The surface this binder covers, on a putative ArsR family transcriptional regulator from Verrucomicrobiota, is made of helices lying beside a short strand and its loops. The helices offer lysines, several nonpolar side chains and a tryptophan, while the strand region adds a phenylalanine and two adjacent cysteines.

Target sequence: MATKKVKADRCVTMLKALADEHRWDIVRTLLAESLSVSQLGERLGMPQPNVSKHLAILRAAGIVVTERVGKEVRGGIAAAFRAELSRNKNRLDLGCCSFDFNAARK

Starting minibinder, 86 residues: HNKAEIILEMLGILREKIKGGPNSAKLTIIMIKYLLGVIEKLNVEELKEAREKLKESLKELSKEELEIFEEFEDKILAAIKEFEEQ

Predicted structure:
């Protein structure tokens, strides 16, 4: 059974990872399909080092996973995170907080 | 009335605001940053500082989005004032 502190810390970690428009865009893109770092950079108009930095932050929060495929690194949504979203049509509801990835970026 | 309880209350306020209507990613991120700006000290001065840091970002919101943010801000302030009084 998680304590209130553990629940708060987990939600805060998730919020910190998602409090960036670029990371929000990366997550929305990866929810539609798994892409390499180079593909994400092209799709989002973002330098590859910046993509890699954001993926590392998202990976540390348990939102994305990365794997090497050939010479490329590909990003995808973590299975546990995707399972939560599938129940709520691209909405993440952690009980204490929620996120809606269907909204337009603007 | 410990720190974790107030943080969970503020997270619940954020949750209800996000669920309550169509919100842009920009508005959502601004609300998250505002909340994150206060979680270490949980006092009214941190709220003022968090709002000041977001001053330029708040200018980018539509009128409707700013009203949503201000409603959120009011609820967070009420929670913080209650916490400070204990």
């Amino acid at each position: 059974m998680a304590t209130k502190k553990v629940k708060a810390d987990r939600c805060v970690t998730m919020l910190k990872a998602l409090a960036d428009e670029h990371r929000w865009d990366i997550v929305r893109t990866l929810l539609a399909e798994s892409l390499s770092v180079s593909q994400l950079g092209e799709r989002l108009g973002m330098p590859q080092p910046n993509v890699s930095k954001h993926l590392a932050i998202l990976r540390a929060a348990g939102i994305v996973v990365t794997e090497r495929v050939g010479k490329e690194v590909r990003g995808g949504i973590a299975a546990a995170f995707r399972a939560e979203l599938s129940r709520n049509k691209n909405r993440l509801d952690l009980g204490c907080c929620s996120f809606d990835f269907n909204a337009a970026r603007k | 009335h410990n720190k974790a309880e107030i943080i969970l209350e503020m997270l619940g306020i954020l949750r209800e605001k996000i669920k309550g209507g169509p919100n842009s990613a920009k508005l959502t991120i601004i609300m998250i940053k505002y909340l994150l700006g206060v979680i270490e000290k949980l006092n009214v001065e941190e709220l003022k500082e968090a709002r000041e840091k977001l001053k330029e970002s708040l200018k980018e919101l539509s009128k409707e989005e700013l009203e949503i943010f201000e409603e959120f801000e009011d609820k967070i302030l009420a929670a913080i004032k209650e916490f400070e009084e204990q």

The binder's first helix runs from target Lys4 toward Cys96 and Ser98, and its second covers target Val12, Leu15, Ala19 and Trp24. At each step, a script mutates the best binder so far, called the reference. Every structure here, like every gain, loss or tie, is computed rather than measured.

In the Leu11Ala + Pro22Gly variant, the predicted interaction with the target is strengthened. Binder Leu11, in the first helix, rests against target Cys11, Leu15 and Cys96, whereas alanine only grazes the cysteines. Binder Leu14 also loses target Leu15, and loop position 22 has no lasting contact either way. The contacts do not explain the gain, but both mutations enter the reference.

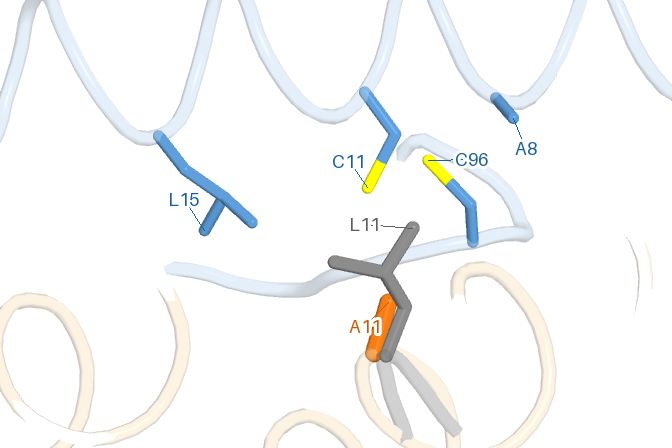
Leu11Ala, with the old side chain in gray, the new one in orange, and target Ala8, Cys11, Leu15 and Cys96 in blue. Each close-up shows one of several predicted models, with close polar atoms joined by dashes; the text follows the consensus of the predictions, so the two can differ.

Should the binder carry Ala11Ile + Ile18Ala, its affinity is expected to hold about steady. Isoleucine at 11 reaches target Leu15 and Cys96, while alanine at 18, farther along the helix, gives up most of the packing against target Ser98 and Phe99. A gain and a loss may cancel, or neither may matter much. The reference stays.

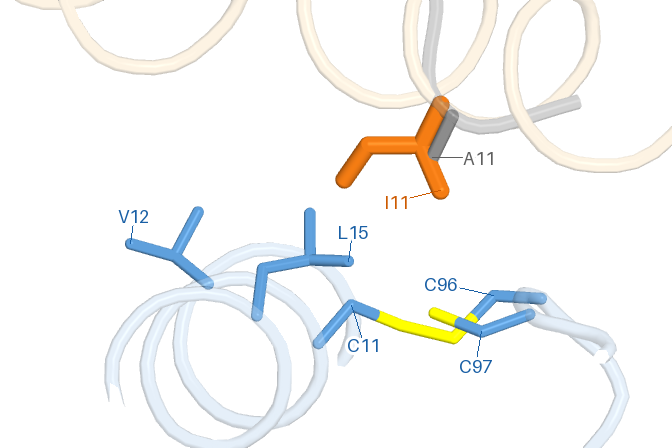
Ala11Ile beside target Cys11, Leu15 and Cys96.

Lys33Arg + Leu36Phe appears to impair predicted binding severely. In the reference, these second-helix residues meet the target at Ala19 and at Leu15 and Lys16, respectively. The mutant cannot be placed reliably, so crowding by the rigid phenyl ring is only a guess.

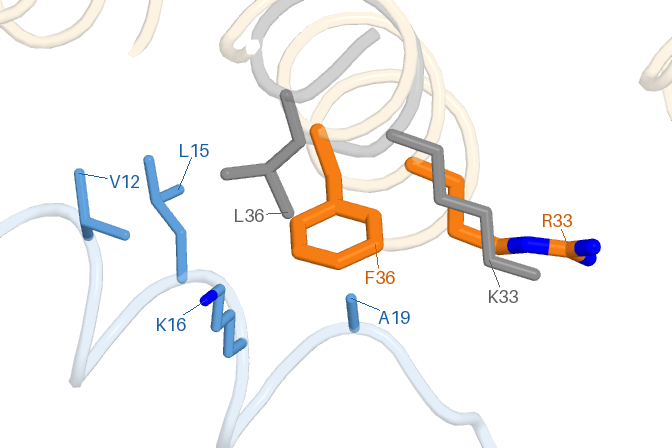
Leu36Phe and Lys33Arg with target Val12, Leu15, Lys16 and Ala19.

The model suggests that Ala4Arg + Arg15Lys leaves affinity lower than before. Lysine at 15 preserves the salt bridge to target Asp93. Arginine at 4, however, replaces a small group against target Lys4 with a positive charge near target Lys5, and binder Ile7 loses target Ala8. Repulsion is a plausible cause, though this step does not isolate it.

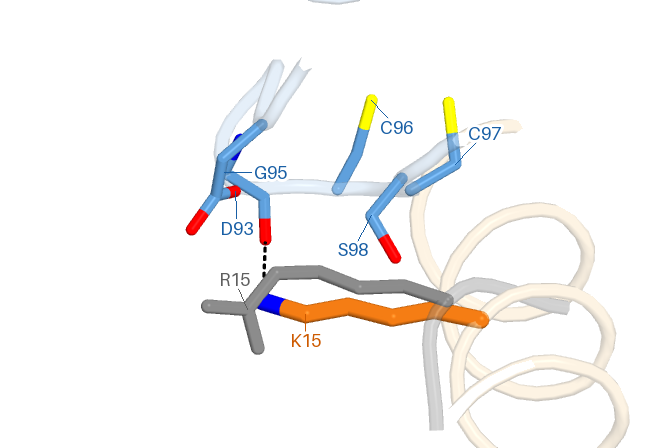
Arg15Lys near target Asp93, Gly95 and Cys97.

Relative to the reference, Ala11Glu + Ala25Pro is predicted to bind far worse. Proline in the binder's loop keeps alanine's contact with target Trp24, while glutamate presses against target Cys11 and Cys96. Burying a carboxylate without a partner may be costly, and so may stiffening the loop.

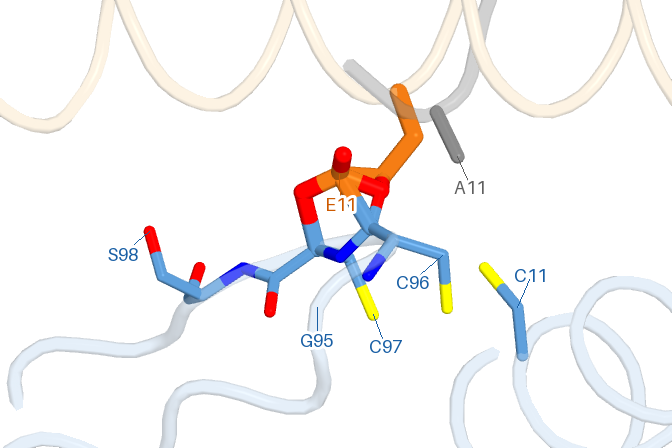
Ala11Glu among target Cys11, Cys96 and Cys97.

In the Ala25Phe + Lys33Arg variant, the modelled interaction is roughly preserved, and the reference is unchanged. Phenylalanine keeps target Trp24 and adds Arg105, while arginine swaps packing against target Ala19 for a hydrogen bond to its backbone. Since Lys33Arg is tolerated here, Leu36Phe becomes the likelier source of the earlier loss.

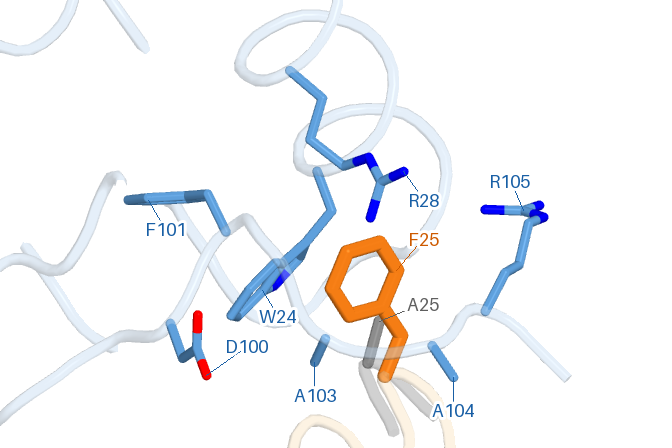
Ala25Phe with target Trp24, Arg28 and Arg105.

Should the binder carry Ala4Val + Leu8Asn + Ile39Val, its computed affinity will fall sharply. Binder Leu8 normally lies against target Lys4, Lys7 and Ala8, with position 4 also on target Lys4 and position 39 on target Val12. No dependable arrangement emerges for the mutant. Polar asparagine may be a poor match for the hydrocarbon stems of those lysines.

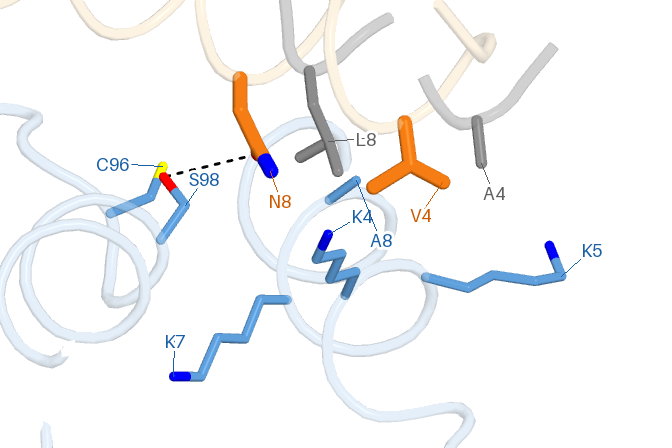
Leu8Asn and Ala4Val near target Lys4, Lys5, Lys7 and Ala8.

Ala11Val + Arg15Phe appears to weaken modelled binding. Both new side chains touch target Cys96 and Cys97, but phenylalanine cannot keep arginine's salt bridge to target Asp93. This edge of the site may prefer a polar partner, although valine could share the blame.

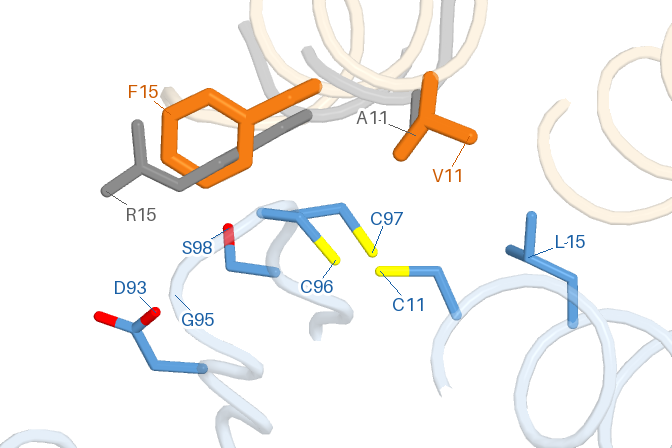
Arg15Phe and Ala11Val with target Asp93, Cys96 and Cys97.

The model suggests that Glu5Ile + Ala25Gly lowers affinity. Binder Glu5 forms a salt bridge with target Lys4, which isoleucine hardly reaches, and glycine at 25 lets go of target Trp24. A backbone hydrogen bond gained between binder Gly12 and target Cys96 apparently does not compensate.

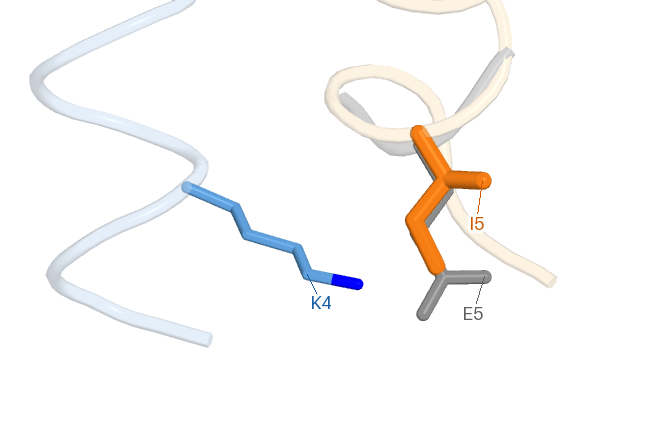
Glu5Ile next to target Lys4.

Compared with the reference, Ala4Lys + Ile29Val is expected to bind worse. The new lysine pairs with target Asp9 but sits near the like charge of target Lys5. Valine, in the second helix, keeps target Ala19, Asp20 and Glu21 but falls short of Trp24. Binder Glu5, Ile7 and Ile32 also lose packing, so the cost may be spread widely.

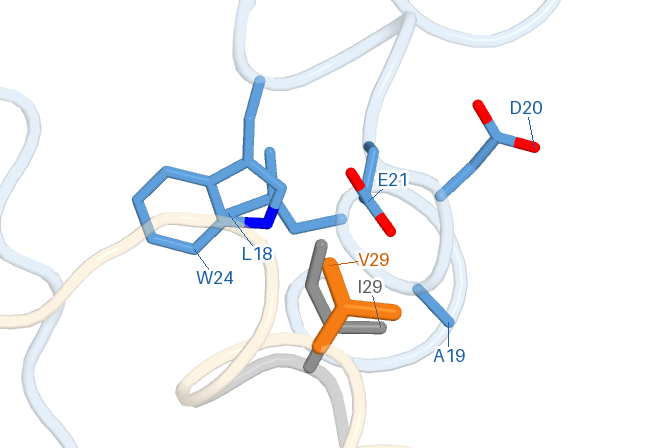
Ile29Val beside target Ala19, Asp20, Glu21 and Trp24.

In the Ile18Glu + Leu36Trp variant, the computed interaction is weakened. Glutamate stays against target Phe99 and gains a backbone hydrogen bond with target Arg91. Tryptophan keeps target Lys16 but trades Leu15 for Val12. Either a charge beside a nonpolar ring or the loss of leucine's fit could be responsible.

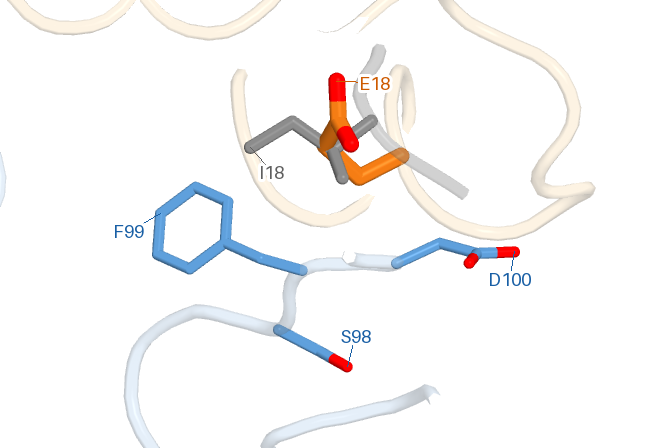
Ile18Glu with target Ser98, Phe99 and Asp100.

With Arg15Lys + Lys19Ile + Ile29Val, predicted affinity holds about steady, and the reference stands. Lysine at 15 keeps the bridge to target Asp93, and position 19 only skims the target before and after. Valine again loses target Trp24, while binder Gly12 gains a backbone hydrogen bond to target Cys96. Arg15Lys and Ile29Val each appeared in a losing step with a positive residue at binder position 4, which now points suspicion at that charge.

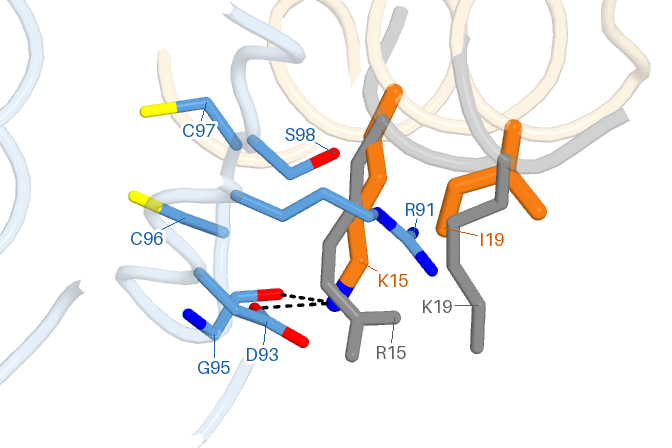
Arg15Lys and Lys19Ile near target Arg91, Asp93 and Ser98.

Leu8Gly + Ile39Trp appears to impair computed binding greatly. Glycine removes the side chain that lay against target Lys4, Lys7 and Ala8, and may loosen the first helix. Tryptophan adds bulk where isoleucine met target Val12. The complex is too uncertain to show new contacts.

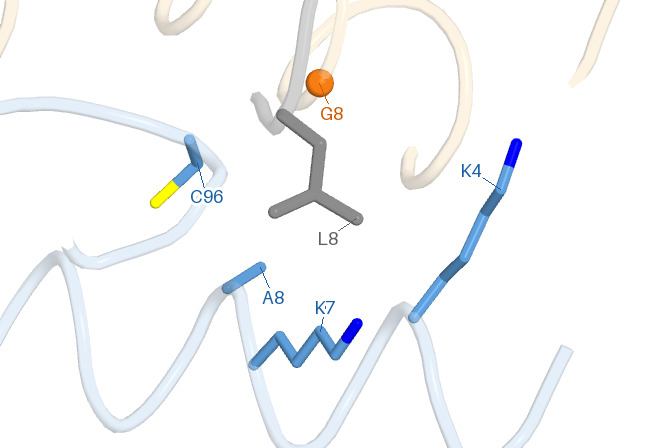
Leu8Gly with target Lys4, Lys7 and Ala8.

The model suggests that Leu8Arg + Ala25Gly leaves affinity far lower, again without a trustworthy placement. Arginine would bring positive charge to leucine's spot beside target Lys4 and Lys7, while glycine removes the methyl group on target Trp24. Every replacement of binder Leu8 has accompanied a large loss, which suggests it is an anchor, though it is never mutated alone.

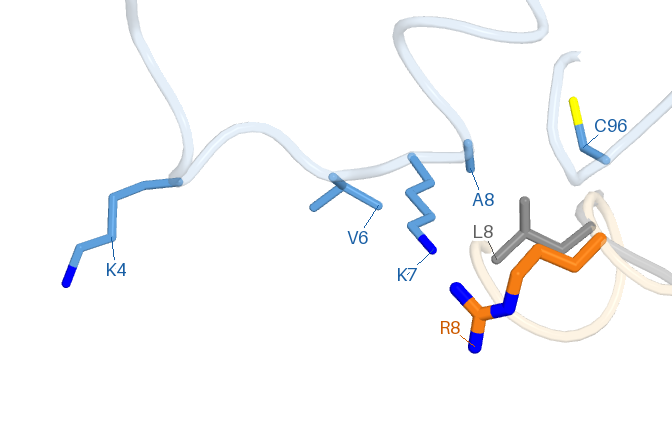
Leu8Arg beside target Lys4, Lys7 and Ala8.

Relative to the reference, Ile18Ala + Asn23Gly + Ala25Gly is predicted to bind better. Alanine at 18 drops target Ser98 but keeps Phe99, and binder Leu14 now settles against target Leu15 and Phe99. In the loop, position 25 nearly leaves target Trp24, while the previously unengaged position 23 makes a backbone hydrogen bond to target Arg28. The flexibility of glycine may allow that approach. All three mutations are carried forward.

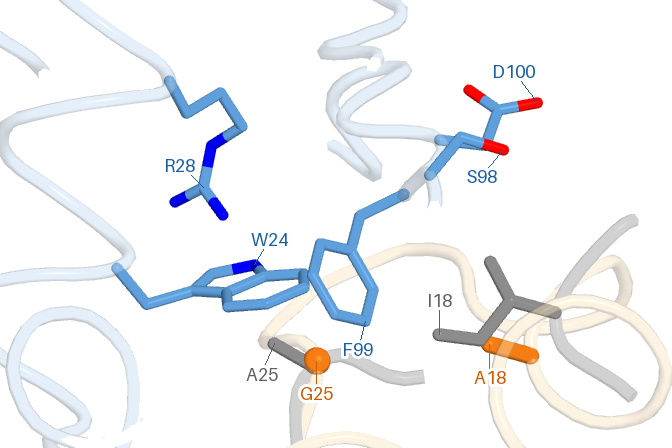
Ile18Ala and Ala25Gly with target Trp24, Arg28 and Phe99.

In the Ala4Tyr + Ala11Phe + Ile29Phe variant, the predicted interaction is much weakened. Tyrosine adds target Ala8, phenylalanine at 11 spreads from target Cys96 to Cys11, Val12 and Leu15, and position 29 keeps its partners. Meanwhile, binder Ile7 loses target Ala8 and binder Thr28 loses target Trp24, so the rings may be propping the helices away.

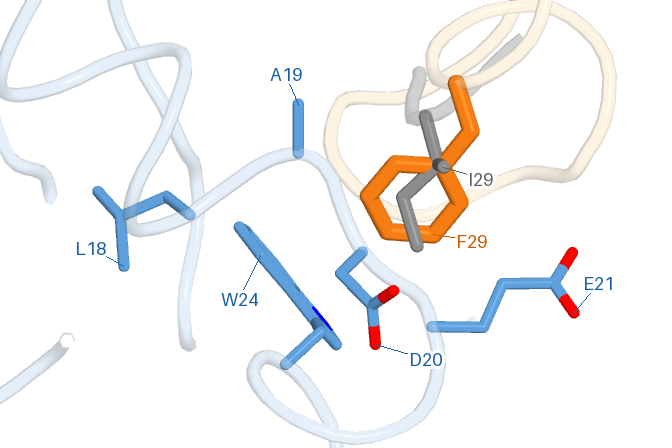
Ile29Phe near target Ala19, Glu21 and Trp24.

Should the binder carry Arg15Asn + Ala78Glu, its affinity is expected to rise. Asparagine gives up the salt bridge to target Asp93 and a hydrogen bond to the target backbone at Gly95. It stays against target Cys97 and bonds to the backbone of Ser98 instead, so a short amide may suit this strand. Position 78, in the fourth helix, has no lasting target contact but could contribute indirectly. Both mutations are kept.

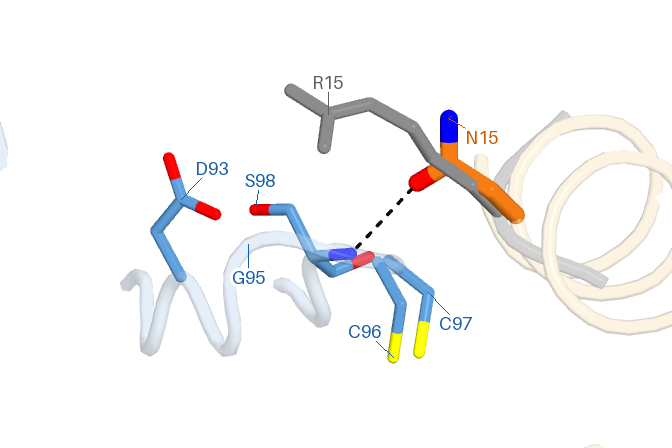
Arg15Asn with target Asp93, Cys97 and Ser98.

The best design overall carries Leu11Ala + Arg15Asn + Ile18Ala + Pro22Gly + Asn23Gly + Ala25Gly + Ala78Glu. It is predicted to bind far better than the start, with a confidently modelled interface.

Final sequence: HNKAEIILEMAGILNEKAKGGGGSGKLTIIMIKYLLGVIEKLNVEELKEAREKLKESLKELSKEELEIFEEFEDKILEAIKEFEEQ

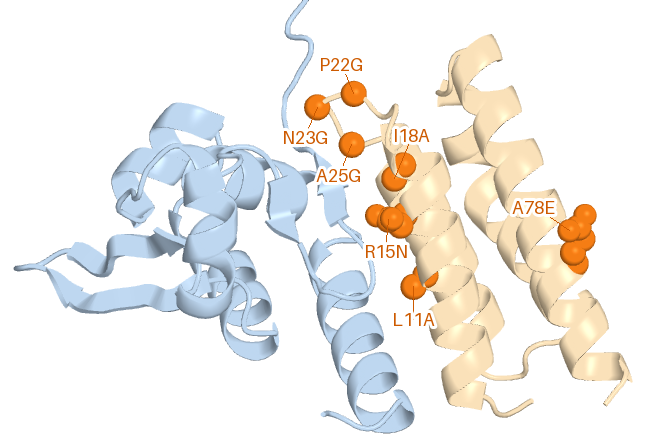
The final complex, with the target in pale blue, the binder in pale orange and side chains that differ from the start as orange spheres.

Against this target, the predictions favor an interface of moderately sized aliphatic side chains. Binder Leu8 lies by target Lys4, Lys7 and Ala8, while binder Leu14, Ile29, Ile32, Leu36 and Ile39 cover target Val12, Leu15, Ala19, Trp24 and Phe99. Around that core, they favor binder Glu5 opposite target Lys4, a hydrogen bond donor at position 15, and a glycine-rich loop whose backbone reaches target Arg28. Alanine is enough at binder positions 11 and 18, though isoleucine can be accommodated.

Because the mutations come in groups, the warnings are inferences. The predictions lean against replacing binder Leu8, against positive charge at position 4, against glutamate at 11 or 18, and against aromatic rings at 11, 15 or 36.